Variants of a nanobody against a DUF6950 domain-containing protein

Our target is a DUF6950 domain-containing protein from Rhodobacterales: MTRLPDWTPRLVRWLALAAPRPFVPGTHDCALFLAGAVEAMTGVDYAASYRGRYTTLRGGLRILRRDGFADHIALAAHHLPEISPAAARPGDGVVVETPDGPALGLHQGEAVWVLSPQRLALVPAERVIRAFGV

Here is the starting nanobody, numbered sequentially along the chain: DVQLVESGGGLVQPGGSLRLSCAASGFTLSTYSVGWFRQAPGKEREFIGAILVHGNLPWYAYSEKGRFTISRDNSKNTLYLQMNSLRPEDTAVYYCAAFDTRPSSGSVKDYWGQGTLVTVSS

In silico complex, binder last:
């Protein structure tokens, strides 16, 4: 996957659209948030086959495991080249440490966007432990 | 007519400060997600930061938060970029942009200003 020439305004627009959306398993959730941002930047949706196929997070995890992925982080790692956390830049996918465990997010410089059932939140970038090139 | 006009650019010495303005006309700036970008000679356009319509919180590119501050004055329909501790590397044309994400829009449109030049030199 390669970023489109106008990837930056595309990502900002997508974030503006995504920010008010409620968390809904199968349409707007922790697995589909990064995939949506990647589609905005590249035109390619690596999670297209999962959209609308589940209505609970447990159901989504079951489908991922049937397909050979331990979780949504494994799905992202399958589609995106893993890079050094120090090399992450705005628009890259990342994994951050949170009190609830590792979370998949979108790097935006000094912080990471993370979508959870409670809200879309910013997590400090120093918590990044893995990175995926977009 | 939708229009964004940047102003406040100019020549400044290293270590100096500058405040850029982006005046909006033809629309209400507070109902859009808005941001600042810059482009140095021979380089690609670079994102500086934005205020998303949801939450009203600014977010910044990796290296800019400690020196740059984005704000918005809704009574003047104007977006600002306060730049401190300027370096020669900050020399660029600075652009503001507004992103129309309203559901009623028939097509998604970005609005860009013409840019204002900032030169950081002794």
């Amino acid at each position: 996957m390669t970023r489109l020439p106008d990837w930056t305004p595309r990502l900002v627009r997508w974030l503006a659209l995504a920010a008010p959306r409620p968390f809904v398993p199968g349409t707007h959730d922790c697995a589909l948030f990064l995939a949506g941002a990647v589609e905005a930047m590249t035109g390619v949706d690596y999670a297209a086959s999962y959209r609308g196929r589940y209505t609970t997070l447990r159901g989504g995890l079951r489908i991922l495991r049937r397909d050979g992925f331990a979780d949504h982080i494994a799905l992202a790692a399958h589609h995106l080249p893993e890079i050094s956390p120090a090399a992450a830049r705005p628009g890259d996918g990342v994994v951050v440490e949170t009190p609830d465990g590792p979370a998949l997010g979108l790097h935006q410089g000094e912080a990471v966007w993370v979508l959870s059932p409670q809200r879309l939140a910013l997590v400090p970038a120093e918590r990044v432990i893995r990175a995926f090139g977009v | 007519d939708v229009q964004l006009v940047e102003s406040g650019g100019g020549l400044v010495q290293p270590g100096g400060s500058l405040r850029l303005s982006c005046a909006a006309s033809g629309f209400t700036l507070s109902t859009y997600s808005v941001g600042w970008f810059r482009q140095a000679p021979g380089k690609e356009r670079e994102f500086i930061g934005a205020i998303l319509v949801h939450g009203n919180l600014p977010w910044y590119a990796y290296s800019e938060k400690g020196r740059f501050t984005i704000s918005r004055d809704n009574s003047k329909n104007t977006l600002y970029l306060q730049m401190n501790s300027l370096r020669p590397e900050d020399t660029a044309v600075y652009y503001c942009a507004a992103f129309d994400t309203r559901p009623s829009s028939g097509s998604v449109k970005d609005y860009w200003g013409q840019g204002t030049l900032v030169t950081v030199s002794s």

Every structure and effect here comes from computing and comparing predicted interfaces, and none is measured.

We begin with W59Y, in the binder's CDR2, and it is predicted to impair binding. The tryptophan rests against L15, Q108 and W113 of the target. Tyrosine is still aromatic but offers less surface. The variant cannot be placed reliably on the target, so we cannot tell which contacts suffer. The starting design remains our best so far, the incumbent.

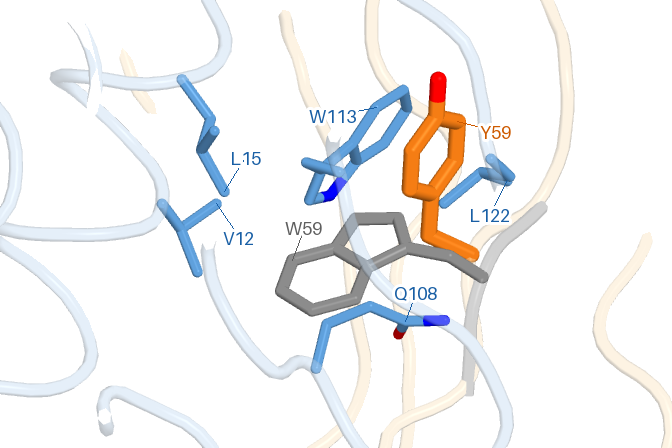
W59Y laid onto the incumbent's pose, with the old side chain gray, the new one orange, and target residues including L15, Q108 and W113 blue. Dashes in these pictures mark polar contacts in a single prediction; only those that persist from model to model count as bonds in the text.

The next step pairs W59Q with T101L in CDR3, and it ranks lower. Glutamine removes the aromatic ring altogether, while leucine replaces a small, polar threonine lying against target L17. Again there is no trustworthy model of the complex, and either mutation could be responsible. We keep neither.

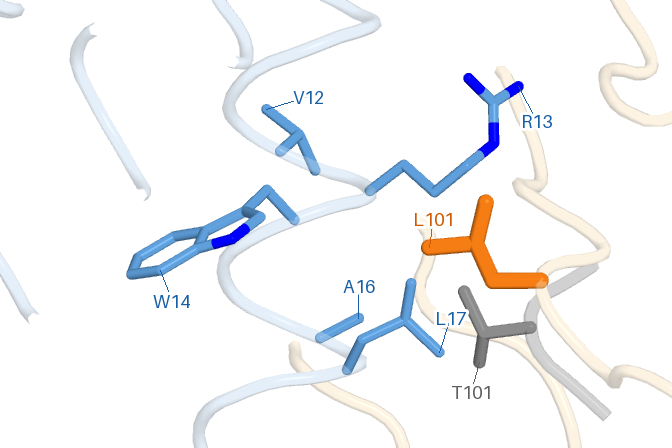
T101L laid onto the incumbent's pose, near target R13, A16 and L17.

Now take L52Y, in CDR2, which is expected to hurt. The leucine nestles among target L15, A16 and W113. A longer, rigid ring with a hydroxyl may fit that nonpolar patch poorly, although the variant's placement is too uncertain to confirm it. Leucine stays.

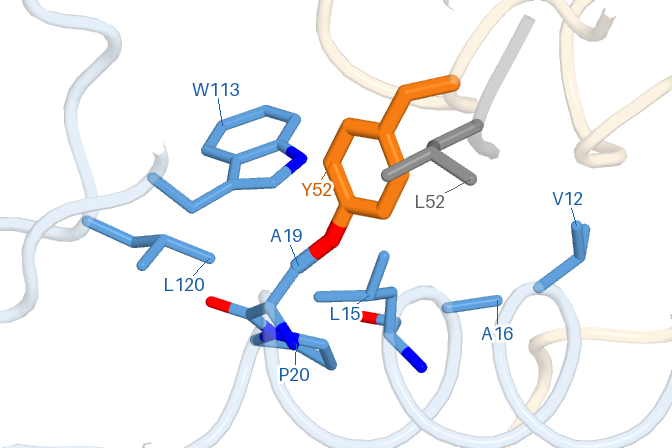
L52Y beside target L15, A16 and W113.

With G55R/F99Y, the predicted effect is strongly positive. In CDR2, the glycine has no lasting contact, whereas arginine reaches target W113 and hydrogen bonds to the backbone of target L120. In CDR3, phenylalanine covers target P9 and V12, while tyrosine lies along V12, R13 and A16 of the same helix. Binder L52, Y62 and V108 also pick up target A19, P90 and L17, respectively. The arginine's reach is a tempting explanation, but this step cannot separate the two mutations. Both enter the new incumbent.

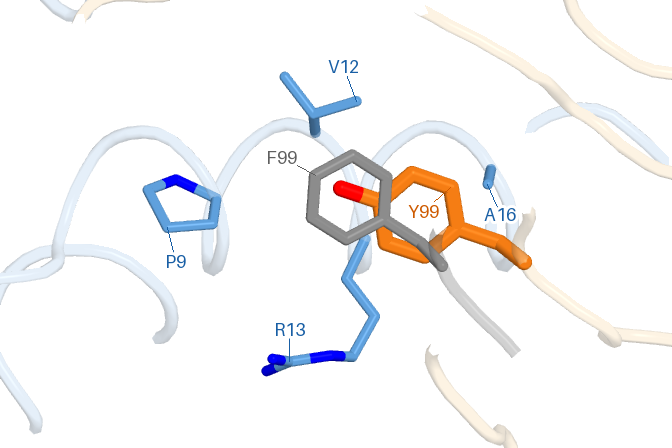
F99Y with target P9, V12, R13 and A16.

From there, S33T/L52I ranks far lower. In CDR1, serine and threonine both sit against target A16. Binder L52 now contacts target A16, A19 and W113, but isoleucine only grazes L15 and A19. Binder R55 also loses target W113, although binder W59 gains target V12 and binder K65 forms a salt bridge with target E110. Isoleucine branches closer to the backbone than leucine, and that shape may fit less well. The incumbent stands.

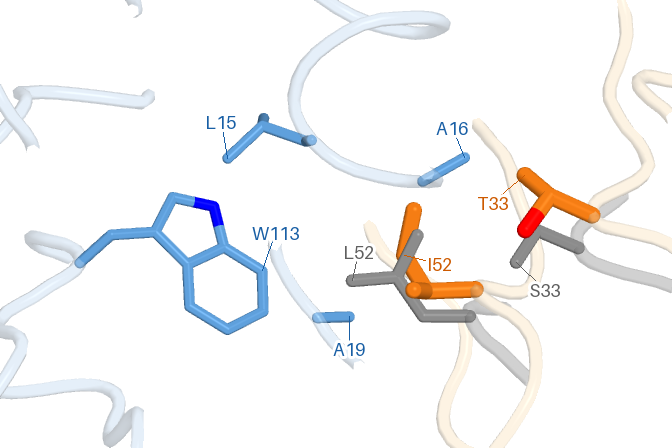
L52I and S33T near target L15, A16, A19 and W113.

Next comes W59Y/T101L, predicted to weaken binding greatly. In the incumbent, W59 spans target L15, Q108, W113 and L122, and T101 meets target A16 and L17. The pair shrinks one contacting side chain and enlarges the other, but yields no dependable structure to explain the loss. We set it aside.

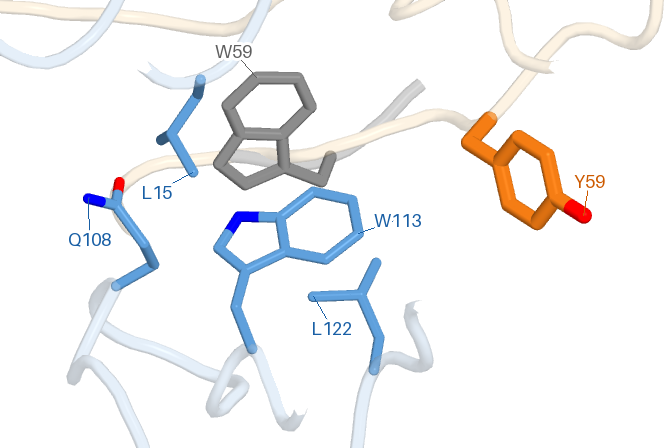
W59Y laid onto the incumbent's pose, among target L15, Q108, W113 and L122.

For R55G/T101M, the predicted effect is strongly negative. Returning to glycine removes the side chain that reaches target W113 and the L120 backbone, while methionine puts a long, flexible chain where threonine meets target A16 and L17. Either could matter, and how this variant would sit is unresolved. The incumbent is unchanged.

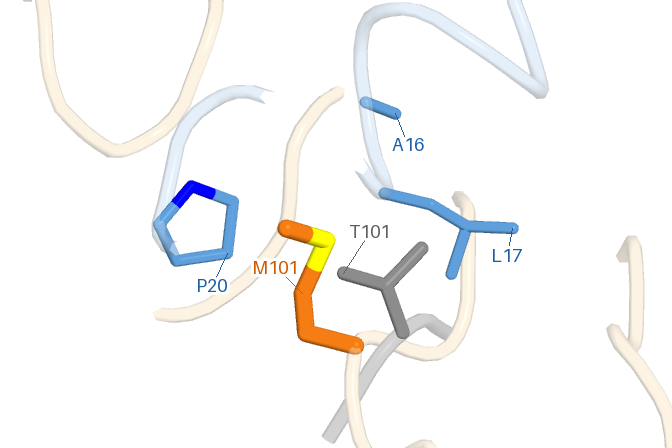
T101M near target A16, L17 and P20.

Now consider P58K/Y99F, which is predicted to improve binding. The CDR2 proline makes no consistent contact, and lysine only brushes target L122. The restored phenylalanine keeps target V12 and R13 and trades A16 for P9. Meanwhile, CDR2 redistributes its contacts: H54 settles against target A19 and hydrogen bonds to its backbone, and binder L57 takes over target W113 from binder L52 and R55, with L52 also leaving A19. Perhaps removing proline frees the loop to adjust, though the two mutations are entangled here. The incumbent becomes the starting design plus G55R/P58K.

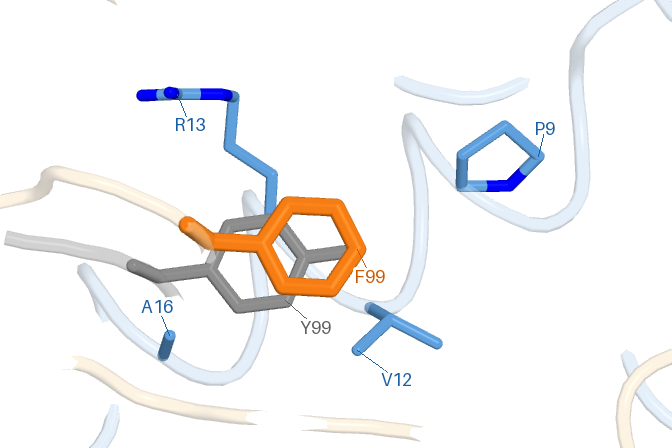
Y99F alongside target P9, V12, R13 and A16.

On this background, L52I/R55I is expected to hurt considerably. Binder residue 52 shifts from target A16 to L15. At binder position 55, an arginine close to the similarly charged target R119 gives way to an isoleucine touching target A19. You might expect relief from repulsion, but binder H54 loses its hydrogen bond to A19, and framework F37 loses target V12. Binder W59 gains target L11 and switches its hydrogen bond with target Q108 to that residue's backbone, and binder Y62 gains target P90. Those gains apparently fall short, and we drop the pair.

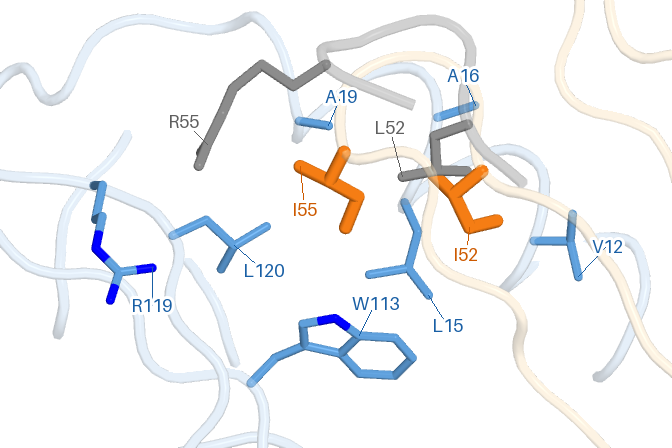
L52I and R55I with target L15, A16, A19 and R119.

The CDR2 pair A50V/L57F ranks much lower. Valine makes fuller contact with target V12, which alanine scarcely reaches. However, the leucine leans on target W113, and the phenylalanine replacing it finds no stable partner. Losing that contact is a plausible cost, although valine may contribute too. Neither is carried forward.

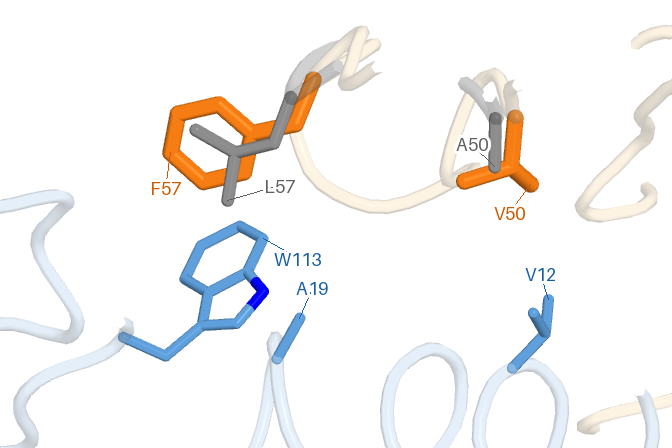
L57F and A50V near target V12, A19 and W113.

Then we have S33R/K58V, predicted to impair binding severely. The serine only skims target A16, as the lysine does target L122. A bulky, charged arginine might be hard to accommodate so near the target helix, but without a reliable placement that remains a guess. We stay with the incumbent.

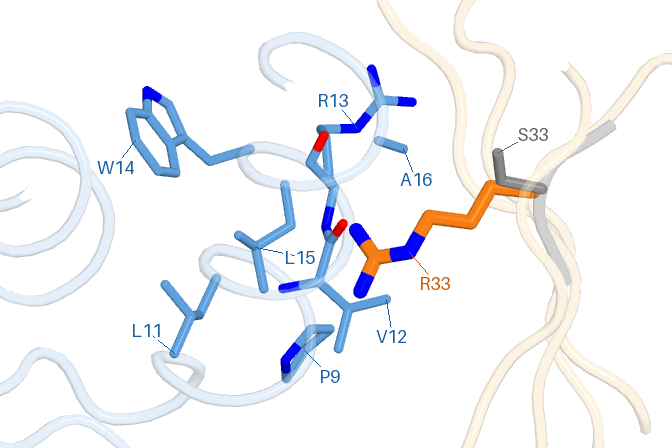
S33R laid onto the incumbent's pose, beside target V12, R13 and A16.

L52I/D100N is predicted to weaken binding substantially. Isoleucine keeps the leucine's contact with target A16, so the visible losses are in CDR3. The backbone of binder D100 hydrogen bonds to target R13, whereas asparagine holds no steady contact, and binder F99 lets go of target P9. Removing a negative charge near R13 may unsettle the loop, but we cannot clear L52I of a role. Both are discarded.

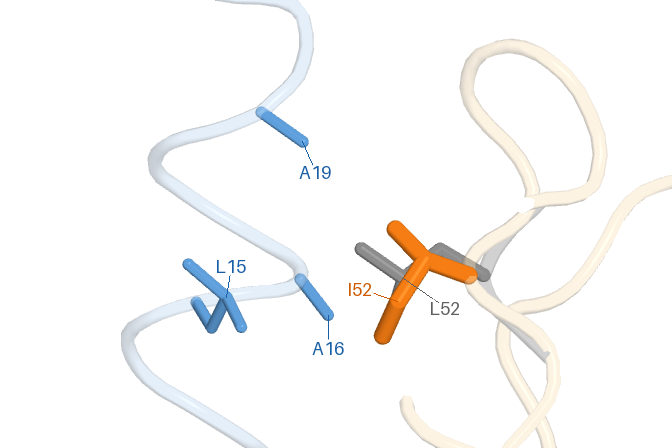
L52I beside target L15, A16 and A19.

What about F99Y on its own? It ranks lower. Phenylalanine contacts target P9, V12 and R13, and tyrosine retains V12 and R13 but loses P9. The added hydroxyl may nudge the ring away from the proline. This suggests that G55R drove the earlier gain from G55R/F99Y, though the background differs. F99 stays.

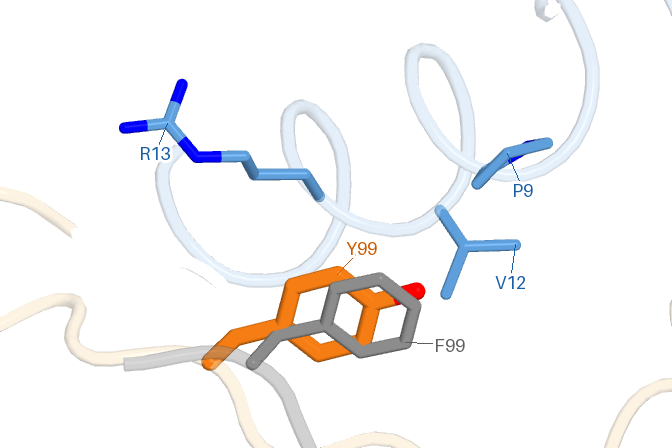
F99Y against target P9, V12 and R13.

With L52M/W59I, the predicted effect is negative. Methionine keeps the leucine's contact with target A16 and adds L15. The tryptophan, though, covers target V12, L15, Q108 and W113 and hydrogen bonds to Q108, while isoleucine retains only the packing against Q108 and W113. A flat ring may cover this surface better than a short, branched chain. The incumbent holds.

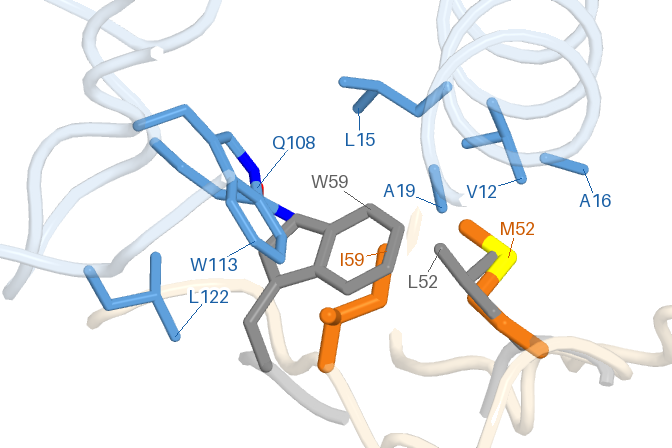
W59I and L52M among target V12, L15, A16, Q108 and W113.

We return to W59Y alone, and here it is predicted to strengthen binding. Tyrosine keeps target L15, Q108 and W113, giving up V12 and the hydrogen bond to Q108, while binder L52 regains target W113. The contacts do not fully explain the gain. Remember that this mutation ranks lower in the starting design, so any benefit of the smaller ring seems to depend on the surrounding loop, which now carries R55 and K58. Y59 joins the incumbent.

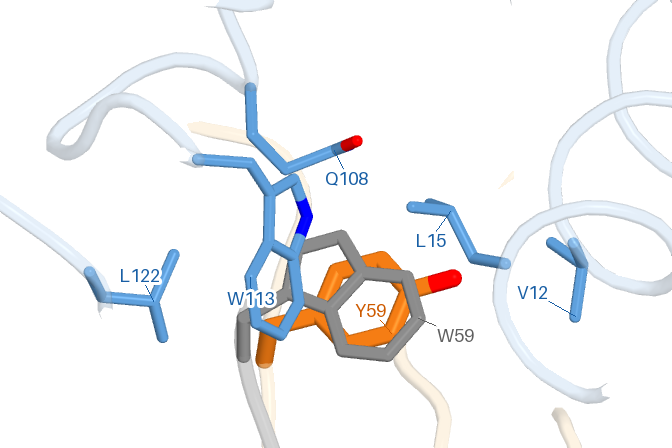
W59Y with target V12, L15, Q108 and W113.

R55Y/D110N is expected to hurt a great deal. Tyrosine removes the positive charge near target R119, while asparagine neutralizes the CDR3 aspartate that forms a salt bridge with target R13. Losing that bridge is a reasonable suspect, but the mutations come together and the variant has no convincing bound structure. We keep neither.

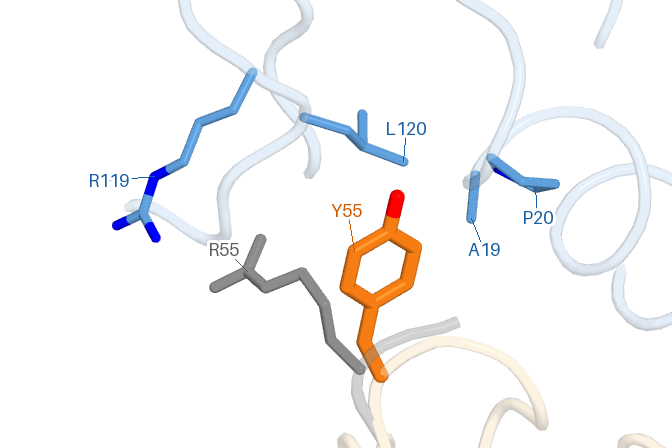
R55Y laid onto the incumbent's pose, near target A19, P20, R119 and L120.

The best design overall carries G55R/P58K/W59Y, ranks far higher than the start, and has a confidently predicted interface: DVQLVESGGGLVQPGGSLRLSCAASGFTLSTYSVGWFRQAPGKEREFIGAILVHRNLKYYAYSEKGRFTISRDNSKNTLYLQMNSLRPEDTAVYYCAAFDTRPSSGSVKDYWGQGTLVTVSS

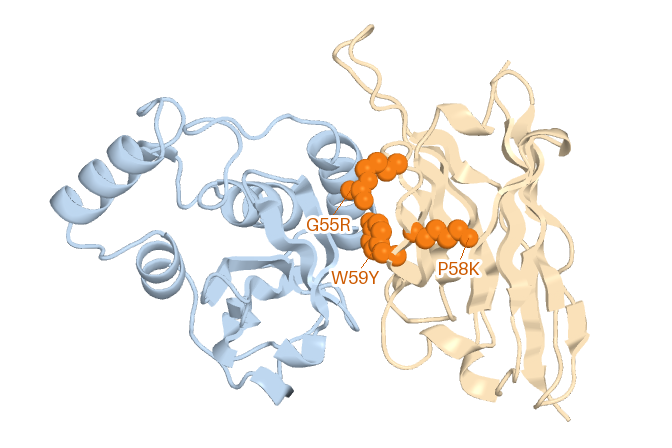
The whole final complex, with the target pale blue, the binder pale orange, and the side chains of G55R/P58K/W59Y as orange spheres.

So what does this target want? The predictions favor nonpolar cover for its helix from T8 to A19. The binder's framework supplies aromatic F37, F47 and W112 around target T8, P9 and V12, joined by CDR3 position 99, where phenylalanine is preferred to tyrosine. Target R13 is met by binder V108 and an acidic D110, and target L17 by the binder's small T101.

Around target L15, Q108 and W113, the predictions favor leucines at binder positions 52 and 57 and an aromatic ring at 59, with tyrosine ahead only once R55 and K58 are present. Binder H54 hydrogen bonds to the backbone of target A19, and binder Y62 covers target P90, G109 and E110. Arginine appears favored at binder position 55, although its final setting beside target R119 does not explain why.

As for what to avoid in the binder, every variant replacing L52 ranks lower. So do those that enlarge S33, A50, L57 or T101, replace R55, remove the ring at 59, or neutralize D100 or D110. Most of those warnings come from paired mutations, so treat them as provisional, and judge each side chain together with the loop around it.